Biochemist: An exposed strand edge offers backbone hydrogen bonds that water already satisfies, so a binder has to displace that water while accommodating the greasy and charged side chains nearby. That is the problem this Actinomycetota thioesterase poses for an 80-residue minibinder.

The target sequence is: MAMTPHFSCDSEVYFDELDVNGVLHNSRYAVHVERALTAWFEAAGRGWRDPRDRHEDIVYAVREFTAEFLAPVTAPTVLRVDLRLDRVGRTSAVHRWRCSDAGVVVARGQRAIVKIDPATGTAKPWTGWFRSLVSSEV

The starting binder is: SREERLRAALLEAFRASARREGVELSPATEAALRRLVEWASETLAVIYAYYPGVRGVTFNFYHRLDDGRHVQLRIEVLQQ

Predicted structure:
Amino acid sequence: MAMTPHFSCDSEVYFDELDVNGVLHNSRYAVHVERALTAWFEAAGRGWRDPRDRHEDIVYAVREFTAEFLAPVTAPTVLRVDLRLDRVGRTSAVHRWRCSDAGVVVARGQRAIVKIDPATGTAKPWTGWFRSLVSSEV
Amino acid sequence: SREERLRAALLEAFRASARREGVELSPATEAALRRLVEWASETLAVIYAYYPGVRGVTFNFYHRLDDGRHVQLRIEVLQQ
Repeated sequence: MAMTPHFSCDSEVYFDELDVNGVLHNSRYAVHVERALTAWFEAAGRGWRDPRDRHEDIVYAVREFTAEFLAPVTAPTVLRVDLRLDRVGRTSAVHRWRCSDAGVVVARGQRAIVKIDPATGTAKPWTGWFRSLVSSEV
Repeated sequence: SREERLRAALLEAFRASARREGVELSPATEAALRRLVEWASETLAVIYAYYPGVRGVTFNFYHRLDDGRHVQLRIEVLQQ
């Protein structure tokens, strides 16, 4: 499925992420996706590195996770991770993600999120900053 | 056990998906489905631990058959 990413980065796969059959464990794609999302927030100036300046829109919960495992990764490599903020509701959003190894899409999926007010645990609206991510350049 | 019941349910879901795609359940296909069950079970456990509060998880496995055909085997797990 074709996707025009809002953000892309490289993500290292190390030998210890391979299972006993020499194949990247399917659960590791969630890790590489989360690392790429963190890189995206950092590039937009709102990452987790500064505890005194964490934007409210980077505090959310994942409610749905979808993954297609299209081809195995059988050696340490550098994955290309492509991200798109596909749909943005008032308190919810969907990211599409795609992982490629040497130009071959090996896994792709979506994650549905809800912004959470950490004080109350209830849903909270996105700010204009979050919505601006759809216009961002990598 | 609960783990055994989960794996049995996953295996039946994979069998149903294979039948919907027109895939014959040969011994080689059954062996492949059992390996996919182990992968799905492990992946579910990690995803639930990694994403507290997740309500639904969908996996689509791309599986290559001995005759060169490819199938996508879909599992959907919903909570709440």

How do they meet?

Structural biologist: The binder's first strand pairs with the target's strand from R63 to F69, while its second helix lies against the target's N26 to E34 stretch. Every structure here, like every rise, fall or lack of change in binding, is computed rather than measured.

Biochemist: Call the best design so far the parent, and judge each candidate against it. Which way does the binder replacement Y51R shift affinity?

Structural biologist: Downward; predicted affinity drops. Y51, in the loop before the binder's first strand, touches target A30, V62 and F65 and hydrogen-bonds to E34. Arginine gives no reliable model of the complex, so I can only infer that this partly greasy site prefers an aromatic ring.

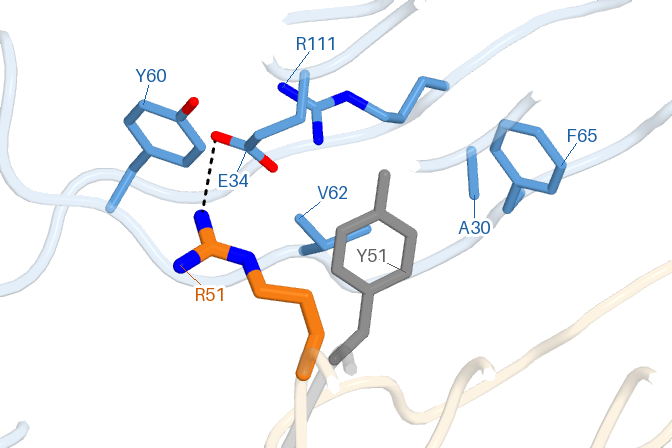
Y51R is shown with the old side chain gray, the new one orange, and target residues including E34, V62 and F65 blue. Dashes in these pictures mark polar contacts in a single prediction; the text counts only contacts that most of the models share.

Biochemist: Is F59Y a gain or a loss for binding, in your view?

Structural biologist: A predicted loss. F59, on the binder's first strand, rests against target F69. The tyrosine candidate cannot be placed with confidence, but burying a hydroxyl in nonpolar surroundings may be costly.

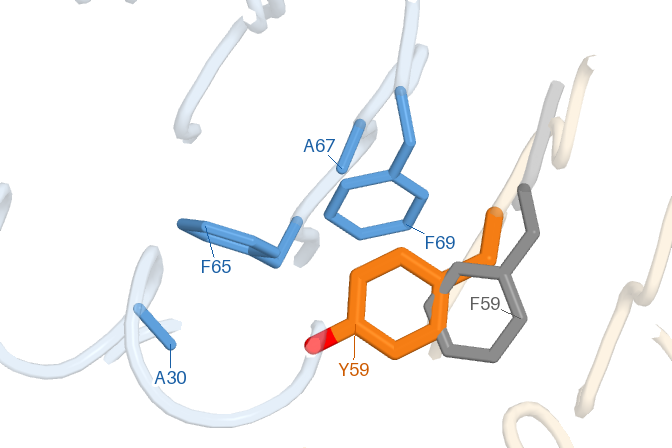
F59Y is shown with target A30, F65, A67 and F69.

Biochemist: Does binding rise after G56R?

Structural biologist: Yes, predicted binding rises sharply, and this becomes the parent. Glycine at this first-strand position offers only backbone hydrogen bonds to target R63 and F65. Arginine keeps them, lies against target E64 and forms a salt bridge with it, which probably accounts for the gain.

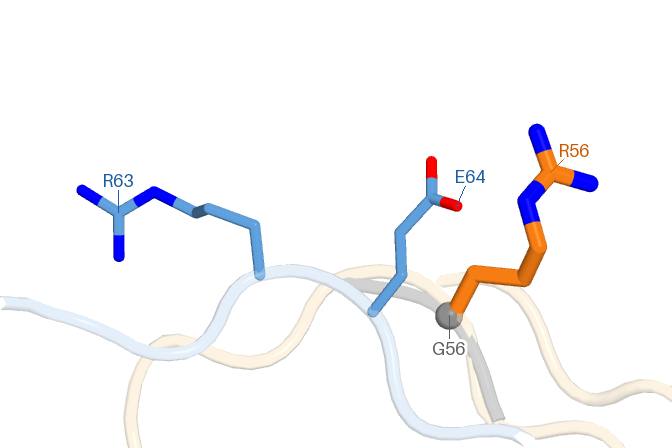
G56R is shown with target R63 and E64.

Biochemist: Could V46D boost the binder's affinity?

Structural biologist: No, it is expected to stay level, so valine remains. In the second helix, both side chains touch target S27, and aspartate adds a hydrogen bond to it. Nearby packing increases, but binder Y51 loses a hydrogen bond to target R111. Those changes, and the cost of stripping water from a carboxylate, may cancel.

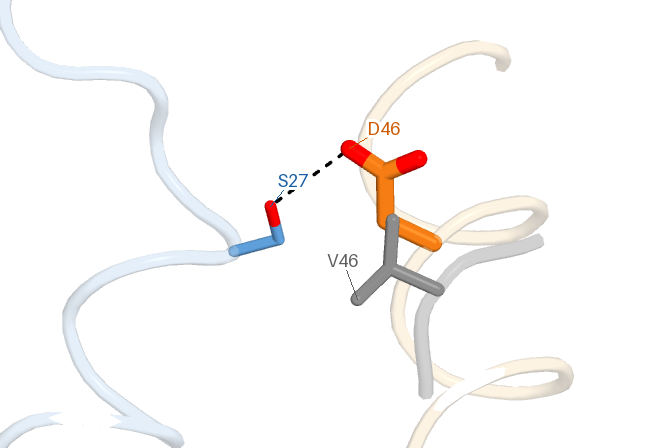
V46D is shown beside target S27.

Biochemist: Pick the word for binding with F59L: stronger or weaker?

Structural biologist: Stronger, by prediction, and leucine is carried forward. In this parent, phenylalanine touches target F65 and F69, and leucine touches the same pair. Both are nonpolar, and the contacts do not explain the improvement.

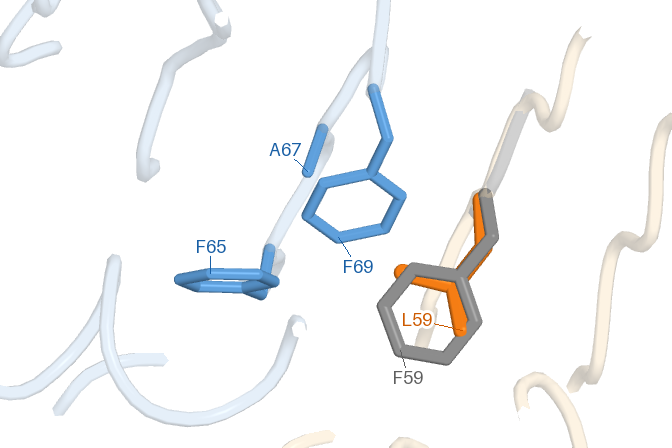
F59L is shown with target F65, A67 and F69.

Biochemist: Are T43W and R55A together likely to strengthen binding?

Structural biologist: No, they are predicted to weaken it greatly. The binder's helical T43 touches target S27 and F69. Tryptophan also reaches H25, N26 and F65 and hydrogen-bonds to the N26 backbone, but binder L59 loses target F65, and binder Y51 its bond to target R111. In the loop, alanine keeps the backbone bond to target R63 while shedding both packing and a close like charge. The bulky indole may unsettle the interface, though neither replacement can be blamed alone.

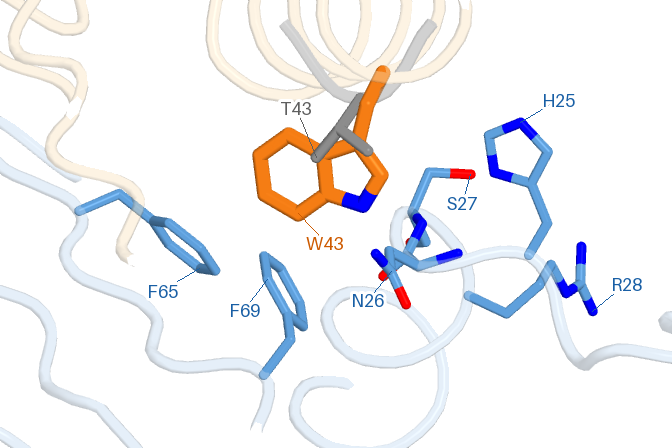
T43W is shown with target residues including H25, N26, S27, F65 and F69.

Biochemist: In which direction do R56W and V57I move affinity?

Structural biologist: Downward, in the prediction. Tryptophan preserves the strand pairing and still lies against target E64, but cannot form the salt bridge. Next along the binder strand, valine and isoleucine both merely graze target F65. The lost charge pair is the likelier cause, although the two replacements are not separated.

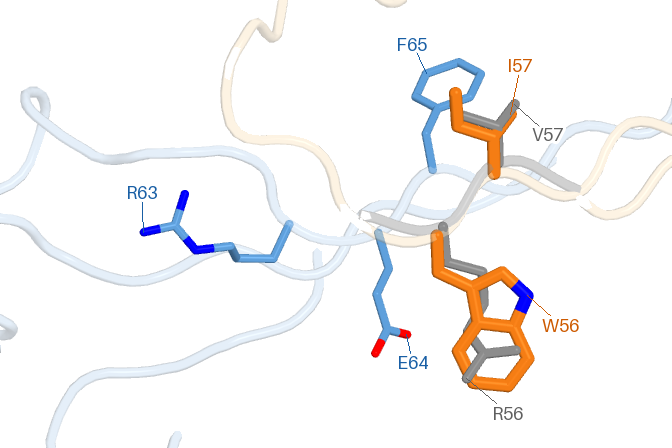
R56W and V57I are shown with target R63, E64 and F65.

Biochemist: Would you call W39Q a gain or a loss?

Structural biologist: A computed gain, giving a new parent. W39, in the binder's second helix, only brushes target D19 and N26, whereas glutamine hydrogen-bonds to N26. Binder T43 also gains a bond to the target's S27 backbone, and binder Y50 meets target V31, though L59 slips off target F65. A smaller, more polar side chain plausibly suits this polar rim.

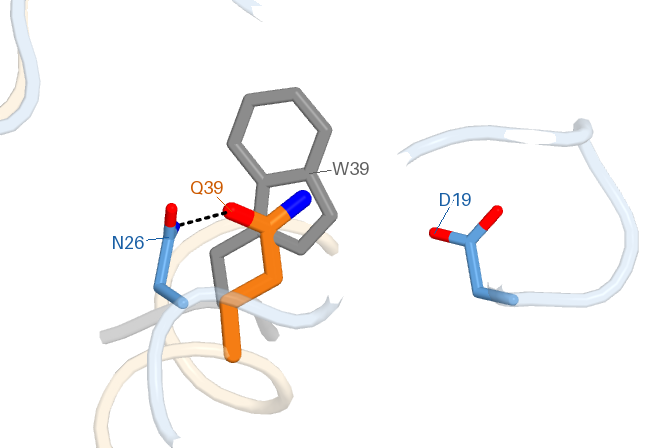
W39Q is shown with target D19 and N26.

Biochemist: Tell me whether binding rises after N60A with Y62P.

Structural biologist: Yes, modelled binding rises, and both first-strand replacements are kept. Alanine retains asparagine's backbone bonds to target A67 and F69 and its contact with E68. Proline, lacking an amide hydrogen, gives up tyrosine's backbone bond to target F69; it also leaves L70 and rests on F69 instead. Binder R74 gains a salt bridge with target E68, while binder T43 loses its bond to target S27. The credit belongs to the pair.

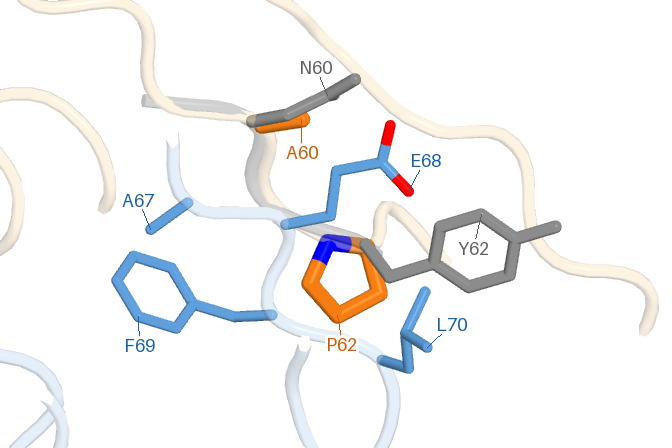
N60A and Y62P are shown with target A67, E68, F69 and L70.

Biochemist: Could T43R boost affinity?

Structural biologist: No, it is expected to reduce it severely. In this parent, threonine only skims target N26, S27 and F69. Arginine presses against H25 and N26 and hydrogen-bonds to H25, while binder Y51 loses its bond to target R111. As in the tryptophan candidate, extra contacts accompany a poorer result, suggesting that this helix position suits a small side chain.

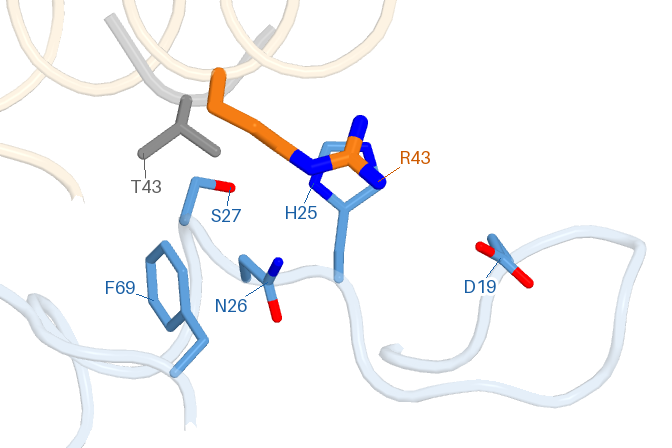
T43R is shown with target D19, H25, N26, S27 and F69.

Biochemist: Stronger or weaker with L59F?

Structural biologist: Neither; predicted binding is about equal, so leucine stays. Leucine now touches only target F69, and phenylalanine adds F65 and A67 to no benefit. Leucine's earlier advantage apparently depends on the surrounding sequence, for reasons the contacts leave unclear.

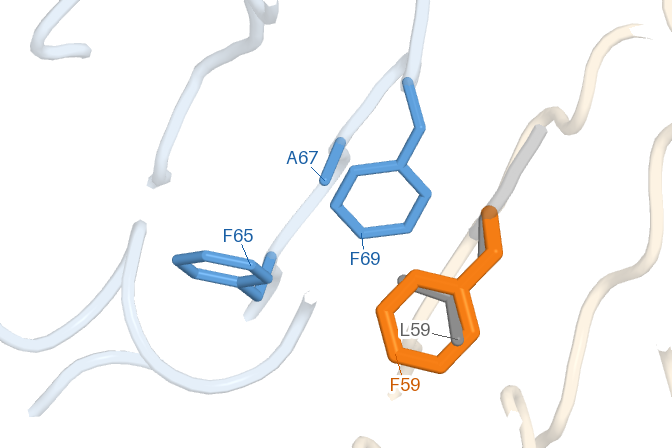
L59F is shown with target F65, A67 and F69.

Biochemist: Is R55E likely to strengthen binding?

Structural biologist: No, it is predicted to be neutral, and arginine remains. This binder loop residue keeps its backbone bond and packing with target R63, and glutamate turns a close like charge into a salt bridge. That sounds favorable, but water may screen the charges enough that the backbone bond matters more.

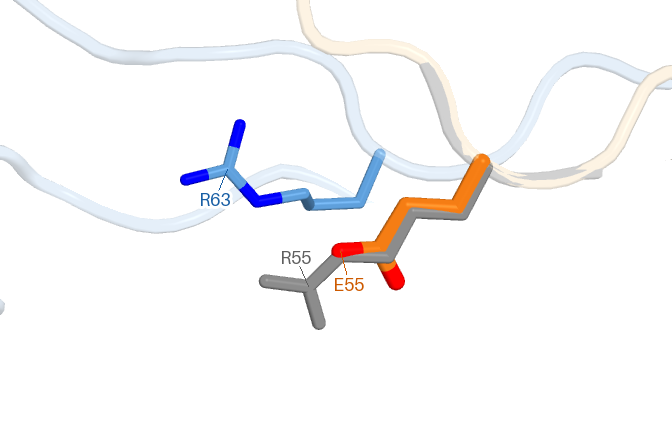
R55E is shown beside target R63.

Biochemist: Which way does R56K shift affinity?

Structural biologist: Neither way; computed affinity is about unchanged, and the parent stands. Lysine reproduces arginine's backbone bonds to target R63 and F65, along with its packing and salt bridge at E64. Set beside glycine and tryptophan, this suggests that a positive charge on a long side chain is what counts.

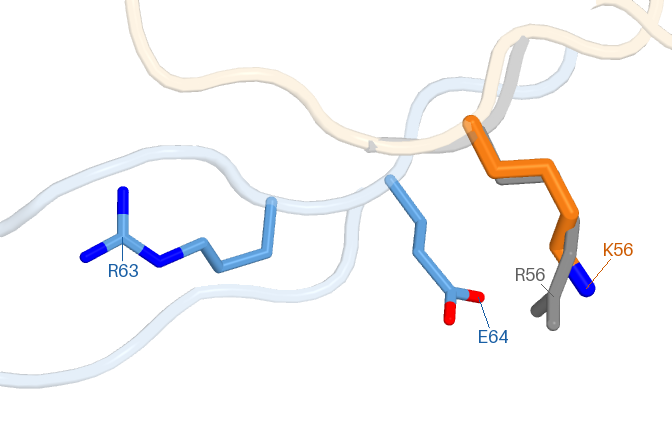
R56K is shown with target R63 and E64.

Biochemist: Is Y51L with V54K a gain or a loss?

Structural biologist: A large predicted loss. Leucine keeps only target V62, giving up tyrosine's hydrogen bonds to E34 and R111 and its packing with E34 and F65. In the same binder loop, valine rests against target R63 and E64, whereas lysine scarcely reaches V62 and R63. Binder G53 and R55 lose their backbone bonds to target R63, and Q39 its bond to target N26. The loop seems to loosen, but this pair cannot apportion the blame.

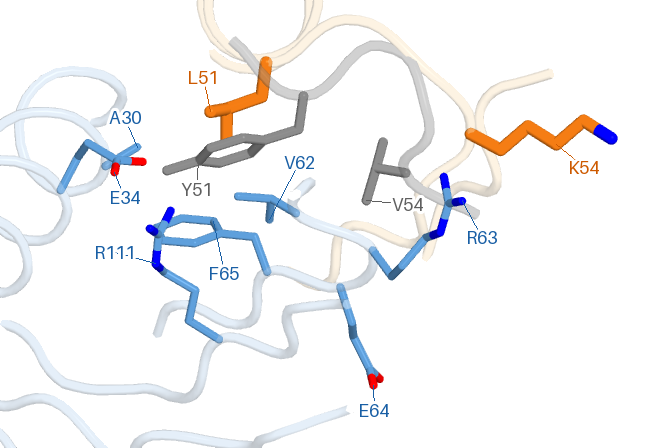
Y51L and V54K are shown with target residues including E34, V62, R63, E64 and R111.

Biochemist: Does binding rise after Q39H?

Structural biologist: No, it stays flat in the prediction, so glutamine is retained. Histidine loses the hydrogen bond to target N26 and finds no lasting contact. Binder Y51 loses its bond to target R111, while Y50 gains target A30. The N26 bond therefore looks dispensable, and the earlier gain here may owe more to removing tryptophan.

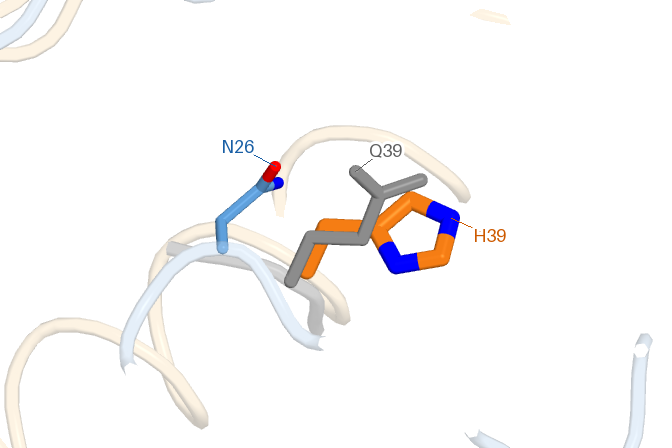
Q39H is shown beside target N26.

Biochemist: Could V54K alone boost affinity?

Structural biologist: No, modelled affinity falls steeply. Valine's packing against target R63 and E64 gives way to glancing contacts, and binder G53 again loses its backbone bond to R63. Compact valine probably seats the loop, whereas lysine brings flexibility and positive charge near the target's arginine. This replacement suffices for a large loss, so the cost of Y51L alone remains unknown.

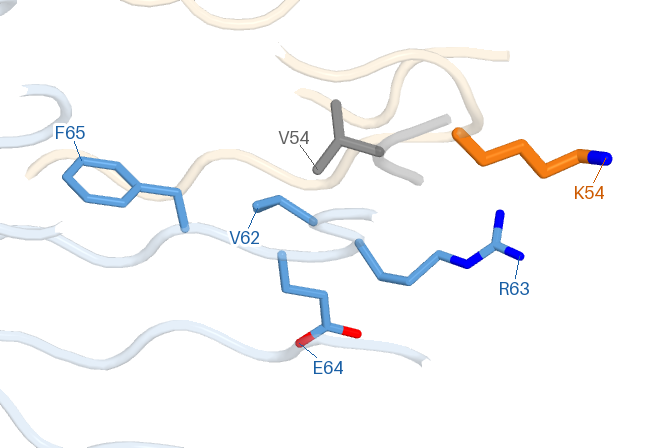
V54K is shown with target V62, R63, E64 and F65.

Biochemist: Which design comes out best overall?

Structural biologist: The one carrying W39Q, G56R, F59L, N60A and Y62P. It is predicted to bind far better than the start, with a confidently modelled interface.

Its sequence is: SREERLRAALLEAFRASARREGVELSPATEAALRRLVEQASETLAVIYAYYPGVRRVTLAFPHRLDDGRHVQLRIEVLQQ

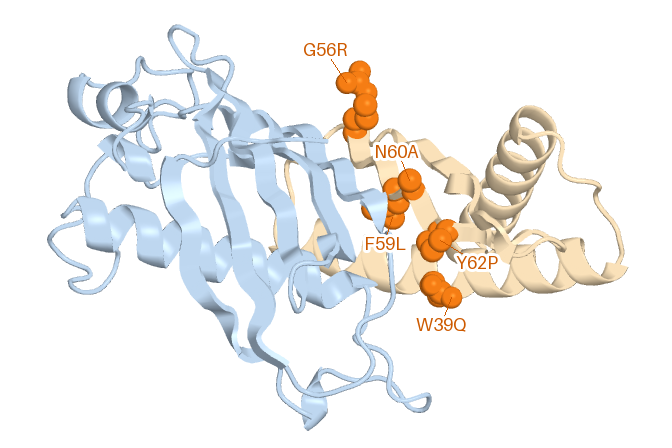
The final complex shows the target in pale blue and the binder in pale orange, with side chains that differ from the start as orange spheres.

Biochemist: What does this target want from a binder?

Structural biologist: The predictions favor backbone pairing from binder positions 55, 56, 58 and 60 to the target's strand, with arginine or lysine at 56 to meet target E64. In the binder's loop they favor valine at 54 against target R63 and E64, and tyrosine at 51 to cover target V62 and F65 while bonding to E34.

Around target F69, they favor leucine or phenylalanine at binder position 59, and alanine at 60 together with proline at 62. On the binder's helix, small threonine suits 43, and glutamine or histidine suits 39. Aspartate at 46 and glutamate at 55 are tolerated without predicted benefit.

They disfavor arginine at binder positions 43 and 51, lysine at 54 and tyrosine at 59, and probably tryptophan at 43 or 56, though those appear only in pairs. Added contacts alone are a poor guide here, since several candidates gain them with no rise in predicted affinity.